# A helical minibinder against a Hyphomicrobiales HPt domain

The target is an HPt (histidine phosphotransfer) domain-containing protein from Hyphomicrobiales, and the sequence shown may be just one domain of it. The binding site is mostly helical, with a nonpolar stretch bordered by polar and charged side chains. No binding measurements enter this account; every structure and effect is a prediction.

Target sequence: MGQAVLNAEHPVFSSPAGESQLEARSRPVDLVHLARQTGGNRGLEEEVLQIFLKQAHKLAREMEQGCDCDARKLAAHNLKGAARAVGAFNVANCAGDLEDHPSEAAYVSSLVAEVNITCDYISSLLR

Starting minibinder, 74 residues: QQDAEEEAQEALLSFLRFYRRILDEIEKRAGGSSYSFFFLFYTTYFLAAILAIFFKMFRAVRERRRRRREEEQQ

Predicted complex (target, then binder):
Amino acid sequence: MGQAVLNAEHPVFSSPAGESQLEARSRPVDLVHLARQTGGNRGLEEEVLQIFLKQAHKLAREMEQGCDCDARKLAAHNLKGAARAVGAFNVANCAGDLEDHPSEAAYVSSLVAEVNITCDYISSLLR
Amino acid sequence: QQDAEEEAQEALLSFLRFYRRILDEIEKRAGGSSYSFFFLFYTTYFLAAILAIFFKMFRAVRERRRRRREEEQQ
Repeated sequence: MGQAVLNAEHPVFSSPAGESQLEARSRPVDLVHLARQTGGNRGLEEEVLQIFLKQAHKLAREMEQGCDCDARKLAAHNLKGAARAVGAFNVANCAGDLEDHPSEAAYVSSLVAEVNITCDYISSLLR
Repeated sequence: QQDAEEEAQEALLSFLRFYRRILDEIEKRAGGSSYSFFFLFYTTYFLAAILAIFFKMFRAVRERRRRRREEEQQ
């Protein structure tokens, strides 16, 4: 019985104000942010999410297949910008870390994992 | 008379639908396999830039509308 299971429930750490901040940043897409950007226009929100899903998924696959470091840095920069625009701030943070360390496989793995989580979340929103 | 923000939202929506259709067509012509990584760079760059421009414009329009309402209360 590992602490990781208890941490997945977020029992103690989840109670303070840090939990509220962490949950807002832990959500793959900040829907409040997106709604503010689009003025609550549901059709626009959905189209923005559809395109982001497509581009983020493809970029993550290309990075996973081993592009060169210069290309990876540029792709991470562009993904960071798109992610910030739609409110996918966890992806944006991972992309920023990779942009700063484009040769480190661990940052590629972290970005790919976060993109997959975010894409699954978006897919569940759009069903 | 339509809200300026609403007009801009509809323009962005129409553009994004057109943009997504272009991306799908290019992917189809490439046979569904990976295509140029540089193409992914540019299309993702354009997405980020277009969203940033329009979202900045939406904020400006909303702020201008809020100020106008405050002036009308005077």

In the starting model, binder helix 1 ran along target L44, E47, I51 and K54. Binder helix 2 stretched from target C67 and A71, past Q55, N78 and A82, to R36 and Q37. Each variant was built on the current lead, initially this starting design, and compared with it. Edits always refer to binder residues.

## Along helix 2

R62Q, late in helix 2, made a much poorer predicted binder. Glutamine kept the arginine's hydrogen bond to the backbone of target R36, but binder R59 lost its bond to target Q37, while binder F58 came against target T38 and G39. The shorter, neutral side chain may have let this end of the helix settle less favorably.

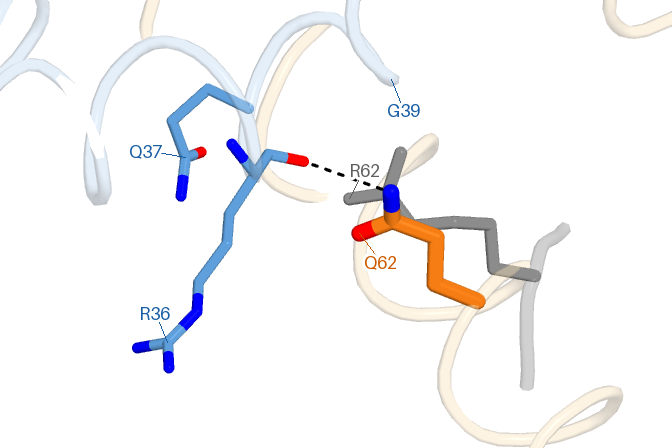
R62Q near target R36, Q37 and G39, with the old side chain in gray, the new one in orange and target residues in blue, as in all close-ups. Each close-up shows one of several predicted models, with close polar atoms joined by dashes; the description keeps to bonds found in a majority of the models.

With T44S, in the middle of helix 2, predicted affinity fell. Threonine had hydrogen-bonded to target Q55 and rested against L59 and N78, whereas serine only formed a hydrogen bond to N78. Binder Y45 also lost touch with N78. Threonine's methyl group probably both filled space and oriented the hydroxyl.

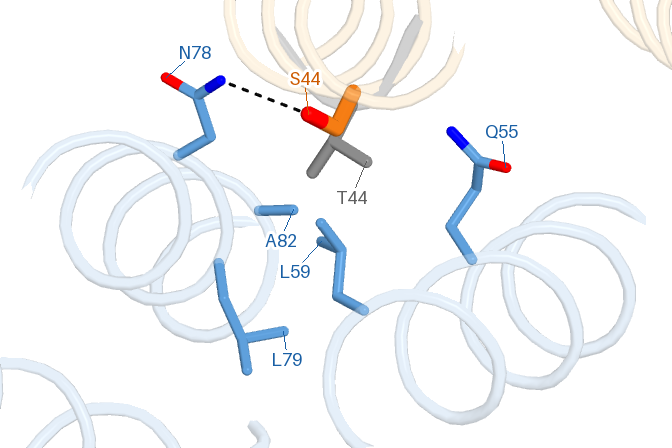
T44S with target Q55, L59, N78, L79 and A82.

L47I, about a turn further along, underperformed in silico. Both side chains touched target I51, so the contacts do not explain the loss. Isoleucine branches close to the backbone and may have suited the helix less well.

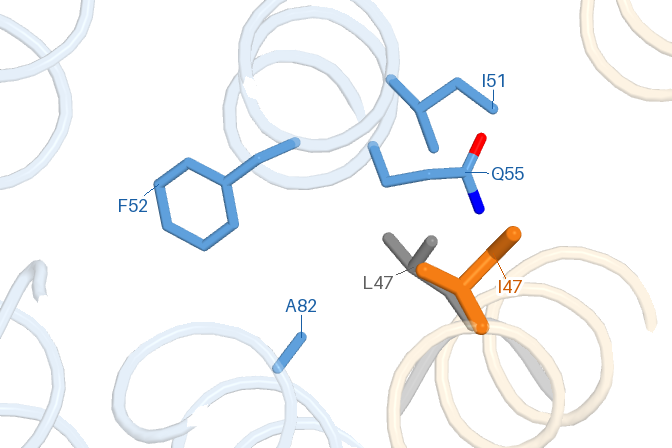
L47I with target I51, F52, Q55 and A82.

At the same position, L47F was a better predicted binder and became the current lead. Where leucine had reached only target I51, phenylalanine also met V48, F52, A82 and V86. The larger ring appeared to fill a hydrophobic pocket that neither leucine nor isoleucine could span.

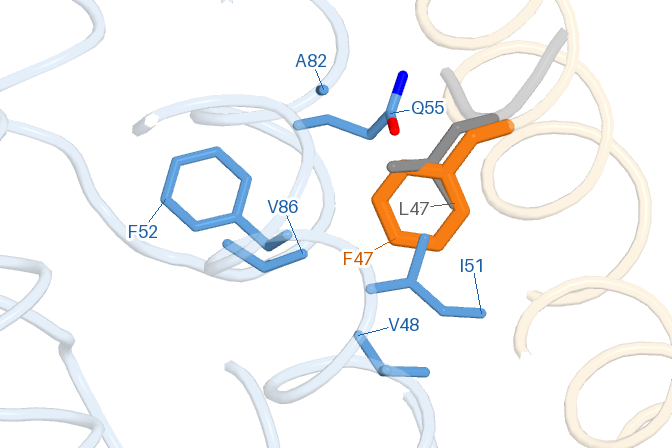
L47F with target V48, I51, F52, Q55, A82 and V86.

Y45K, also in mid-helix 2, was predicted to be tolerated, without any gain, and was not kept. Lysine lay against target N78 as tyrosine had, suggesting that this contact did not require a ring.

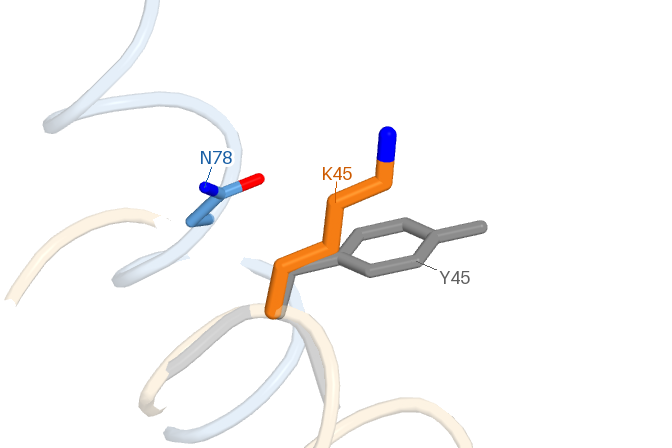
Y45K beside target N78.

## Helix 1 and the target's lysines

The helix 1 pair L12M and E27L sent predicted affinity sharply down. Methionine preserved the leucine's contact with target L44. At position 27, leucine still touched target K58 but could not replace the glutamate's salt bridges to K54 and K58. Binder R20 now sat near the like-charged K54, and binder T44 lost its hydrogen bond to target Q55, although binder Y19 gained one. Lost charge pairing is a plausible cause, but neither edit was tested alone.

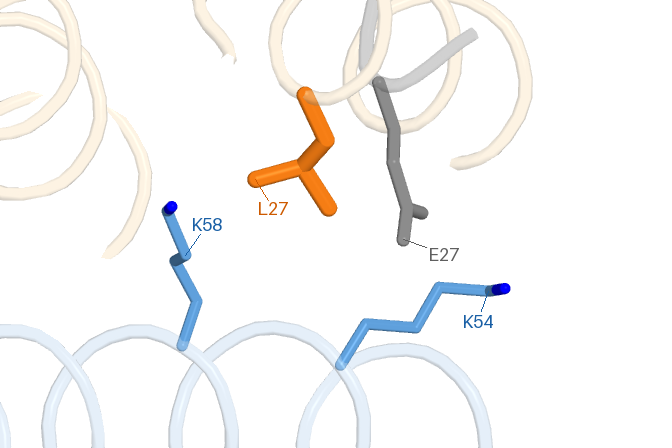
E27L with target K54 and K58.

Combining L23G with E27F in the same helix was also predicted to be severely damaging. Glycine gave up the leucine's contact with target K54, and phenylalanine leaned on K58 without either salt bridge. Binder T43 and T44 both lost their hydrogen bonds to target Q55. Both variants lacking E27 thus fared badly, though here the helix-weakening glycine could have contributed as well.

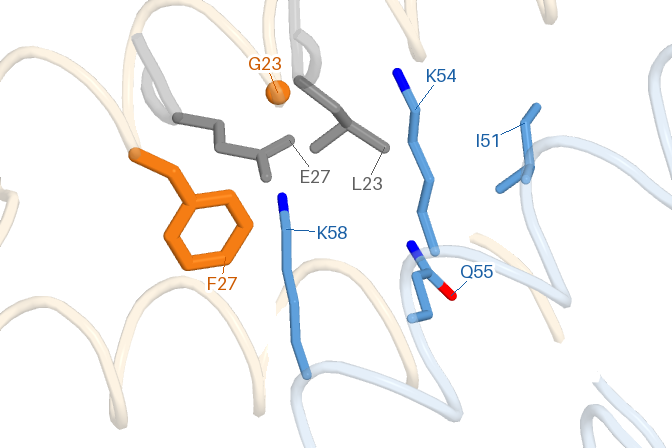
E27F and L23G with target I51, K54, Q55 and K58.

## Around target Q55 and Q37

T43Y, on helix 2, gave a poorer predicted binder. The threonine's hydrogen bond to target Q55 gave way to one involving the backbone. Binder Y19 and F47 picked up contacts with Q55, but binder T44 lost its hydrogen bond there. The bulky ring seems to have rearranged this polar cluster.

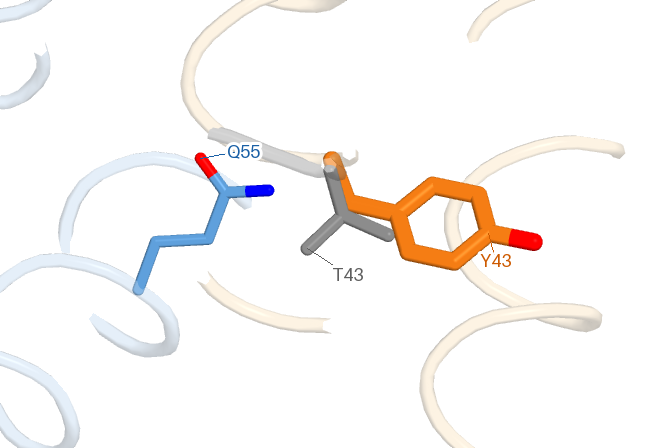
T43Y beside target Q55.

Predicted affinity held steady with L40I, a turn earlier, and the current lead stayed. Isoleucine retained the leucine's contacts with target K58, L59 and E62. A new backbone hydrogen bond to Q55, and closer contact between binder T44 and that residue, brought no evident benefit.

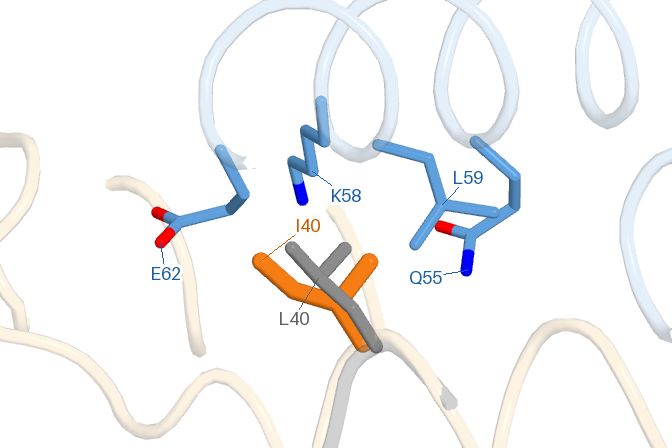
L40I with target Q55, K58, L59 and E62.

F55Y, further along helix 2, underperformed badly in silico. Phenylalanine had lain against target Q37 and T38, whereas tyrosine shifted to R36 and Q37. Binder R59 lost its hydrogen bond to Q37, and binder Q9 switched from the backbone of target T38 to that of G39. The added hydroxyl probably did not fit where the plain ring had sat, disturbing neighbors on both helices.

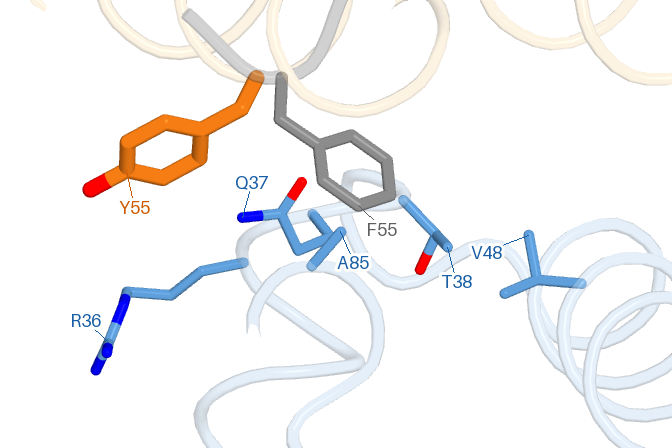
F55Y with target R36, Q37, T38, V48 and A85.

## The nonpolar faces of both helices

Y19M together with L23F, in helix 1, lowered predicted affinity. Methionine only grazed target I51, which tyrosine had leaned against, while phenylalanine added Q55 to the leucine's contact with K54. Small contacts shifted elsewhere too. Thinner coverage of I51 may have mattered, but the two edits cannot be separated.

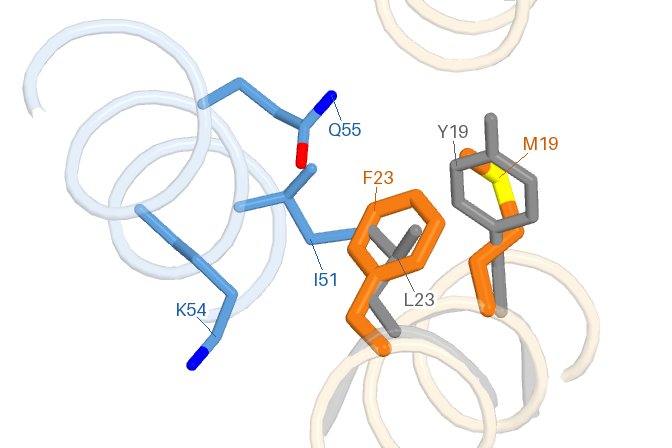
L23F and Y19M with target I51, K54 and Q55.

On helix 2, L51E with R59K made a far poorer predicted binder, and the complex could no longer be modelled reliably. Binder L51 had sat against target V48 and A85, and R59 had hydrogen-bonded to Q37. Burying a carboxylate against nonpolar side chains is costly, making L51E the likelier culprit, although the shorter lysine may have played a part.

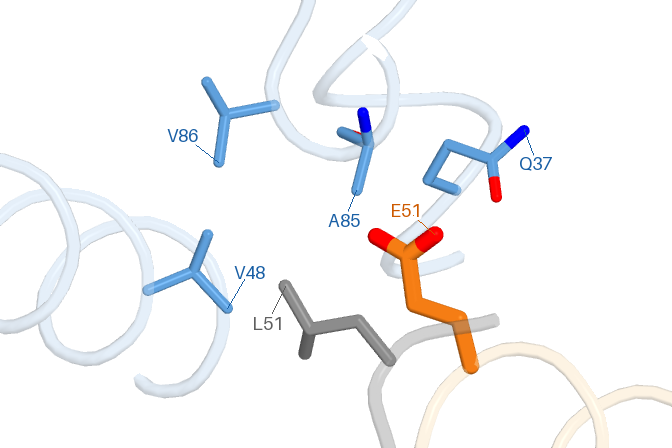
L51E with target Q37, V48, A85 and V86.

Earlier in that helix, L40T with F41L outperformed the current lead in silico and replaced it. Threonine kept the leucine's contacts with target K58 and L59, let go of E62 and gained a backbone hydrogen bond to Q55. At position 41, leucine retained the contact with target L74 and the backbone bond to N78, while trading the ring's packing against N78 for L59 and A75. Binder T44 also settled against Q55.

The smaller pair may have seated the helix more snugly. The new Q55 contacts had also appeared with L40I without benefit, so they are unlikely to be the whole explanation, and the credit belongs to the two edits jointly.

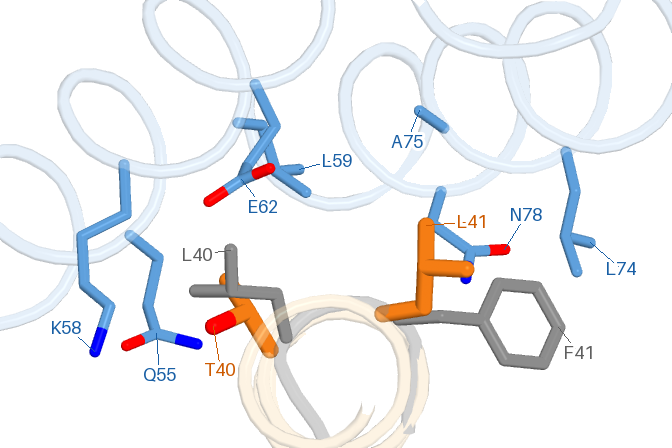
F41L and L40T with target Q55, K58, L59, E62, L74, A75 and N78.

## Helix 1 beside target E47

Predicted affinity fell steeply with L16Q, which left the binder without a dependable placement. Leucine had covered target I51 and touched E47. A polar amide was probably a poor substitute on this largely buried face.

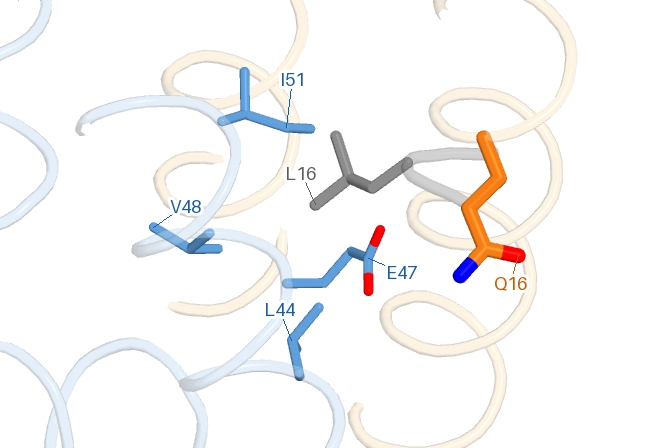
L16Q, laid onto the earlier design's pose, with target L44, E47, V48 and I51.

Next door, R17I was predicted to be highly damaging, again with no trustworthy binding geometry. Arginine had lain against target E47 without a salt bridge, and that modest contact hardly explains so large a loss. Its positive charge near the glutamate, or its greater preference for helices, may have helped.

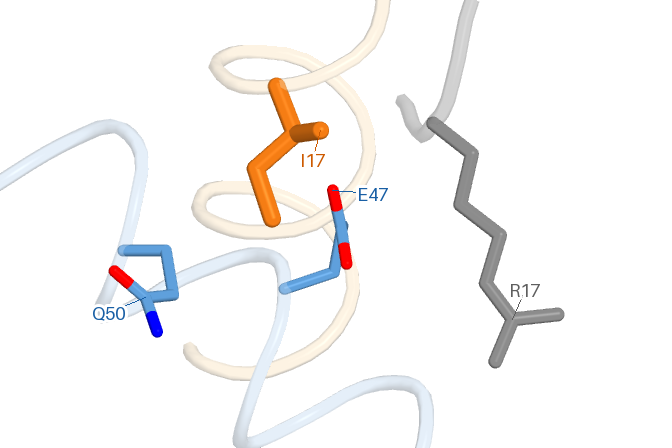
R17I, laid onto the earlier design's pose, with target E47 and Q50.

## The polar margins

T43A, on helix 2, was neutral in silico and was not carried forward. Alanine lost the hydrogen bond to target Q55 and made only a glancing contact. Set beside T43Y, this suggests that small size mattered more here than the hydroxyl.

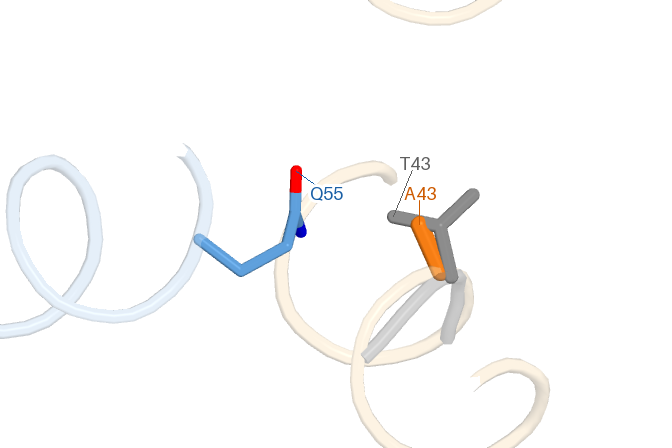
T43A beside target Q55.

L13S in helix 1 with L41N in helix 2 left predicted affinity about level, so the current lead stood. Serine kept the contact with target L44 but lost G43 and E47. Asparagine gave up target L59, stayed against L74 and A75, and added hydrogen bonds to N78 and the A75 backbone. These bonds may have offset the lost packing, or both positions may simply have been permissive.

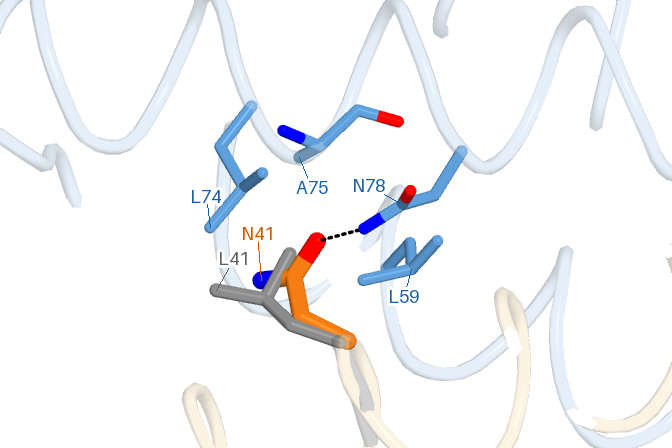
L41N with target L59, L74, A75 and N78.

The pairing of L13R in helix 1 and F54H in helix 2 was predicted to be tolerated but no better, and was not adopted. Arginine touched target G43 and L44 but, despite its charge, dropped the contact with E47. Binder L16 also left E47, while binder E10 gained a hydrogen bond to target N41. Position 54 made no consistent target contact with either side chain, which probably explains its latitude.

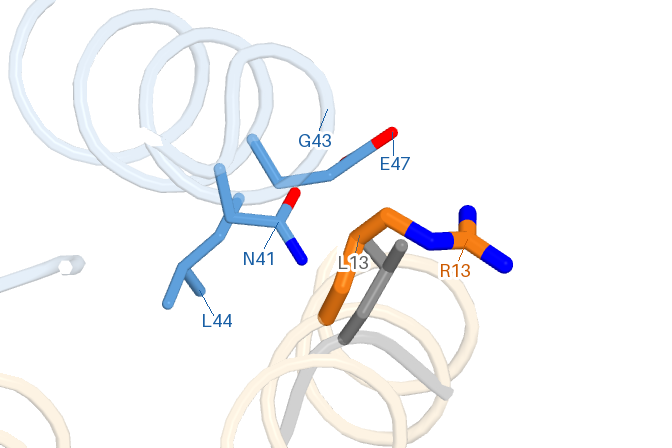
L13R with target N41, G43, L44 and E47.

## What the target wants from a binder

The best design carried L47F, L40T and F41L. It was a far better predicted binder than the start, with a confidently modelled interface.

Final sequence: QQDAEEEAQEALLSFLRFYRRILDEIEKRAGGSSYSFFFTLYTTYFFAAILAIFFKMFRAVRERRRRRREEEQQ

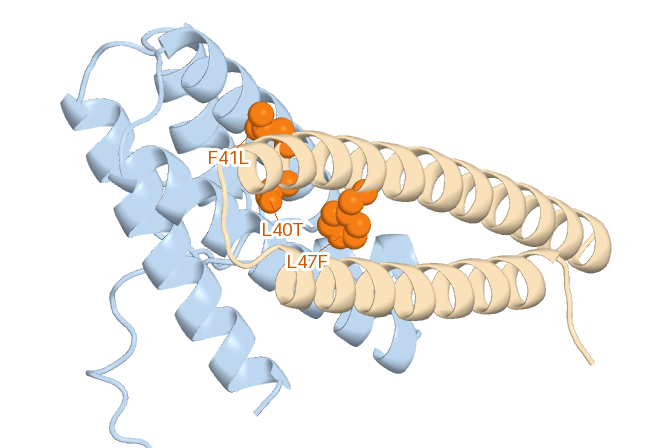
The whole final complex, with the target in pale blue, the binder in pale orange and the side chains that differ from the start as orange spheres.

The predictions favor a hydrophobic center. Binder position 47 did best with phenylalanine, reaching target V48, I51, F52, A82 and V86. Around it, they favor leucine at 16 and, on the evidence of a paired edit, at 51, with an unsubstituted phenyl ring at 55. Polar or charged groups at these three positions are best avoided.

Near target Q55, L59 and N78, the models prefer compact side chains: T40 and L41 as a pair, threonine rather than serine at 44, and something small at 43. At the edges, they favor keeping binder R17 beside target E47, R62 by the backbone of target R36, and probably E27 opposite target K54. The salt bridges from binder R20 to target E47 and from binder D24 to target K54 were present in both the starting and final models, but neither binder residue was edited.

Binder positions 13, 45 and 54 looked the most open to change, though 13 and 54 were varied only alongside other edits. Extra hydrogen bonds did not reliably raise predicted affinity; the gains came with a better nonpolar fit that left the surrounding polar contacts largely in place.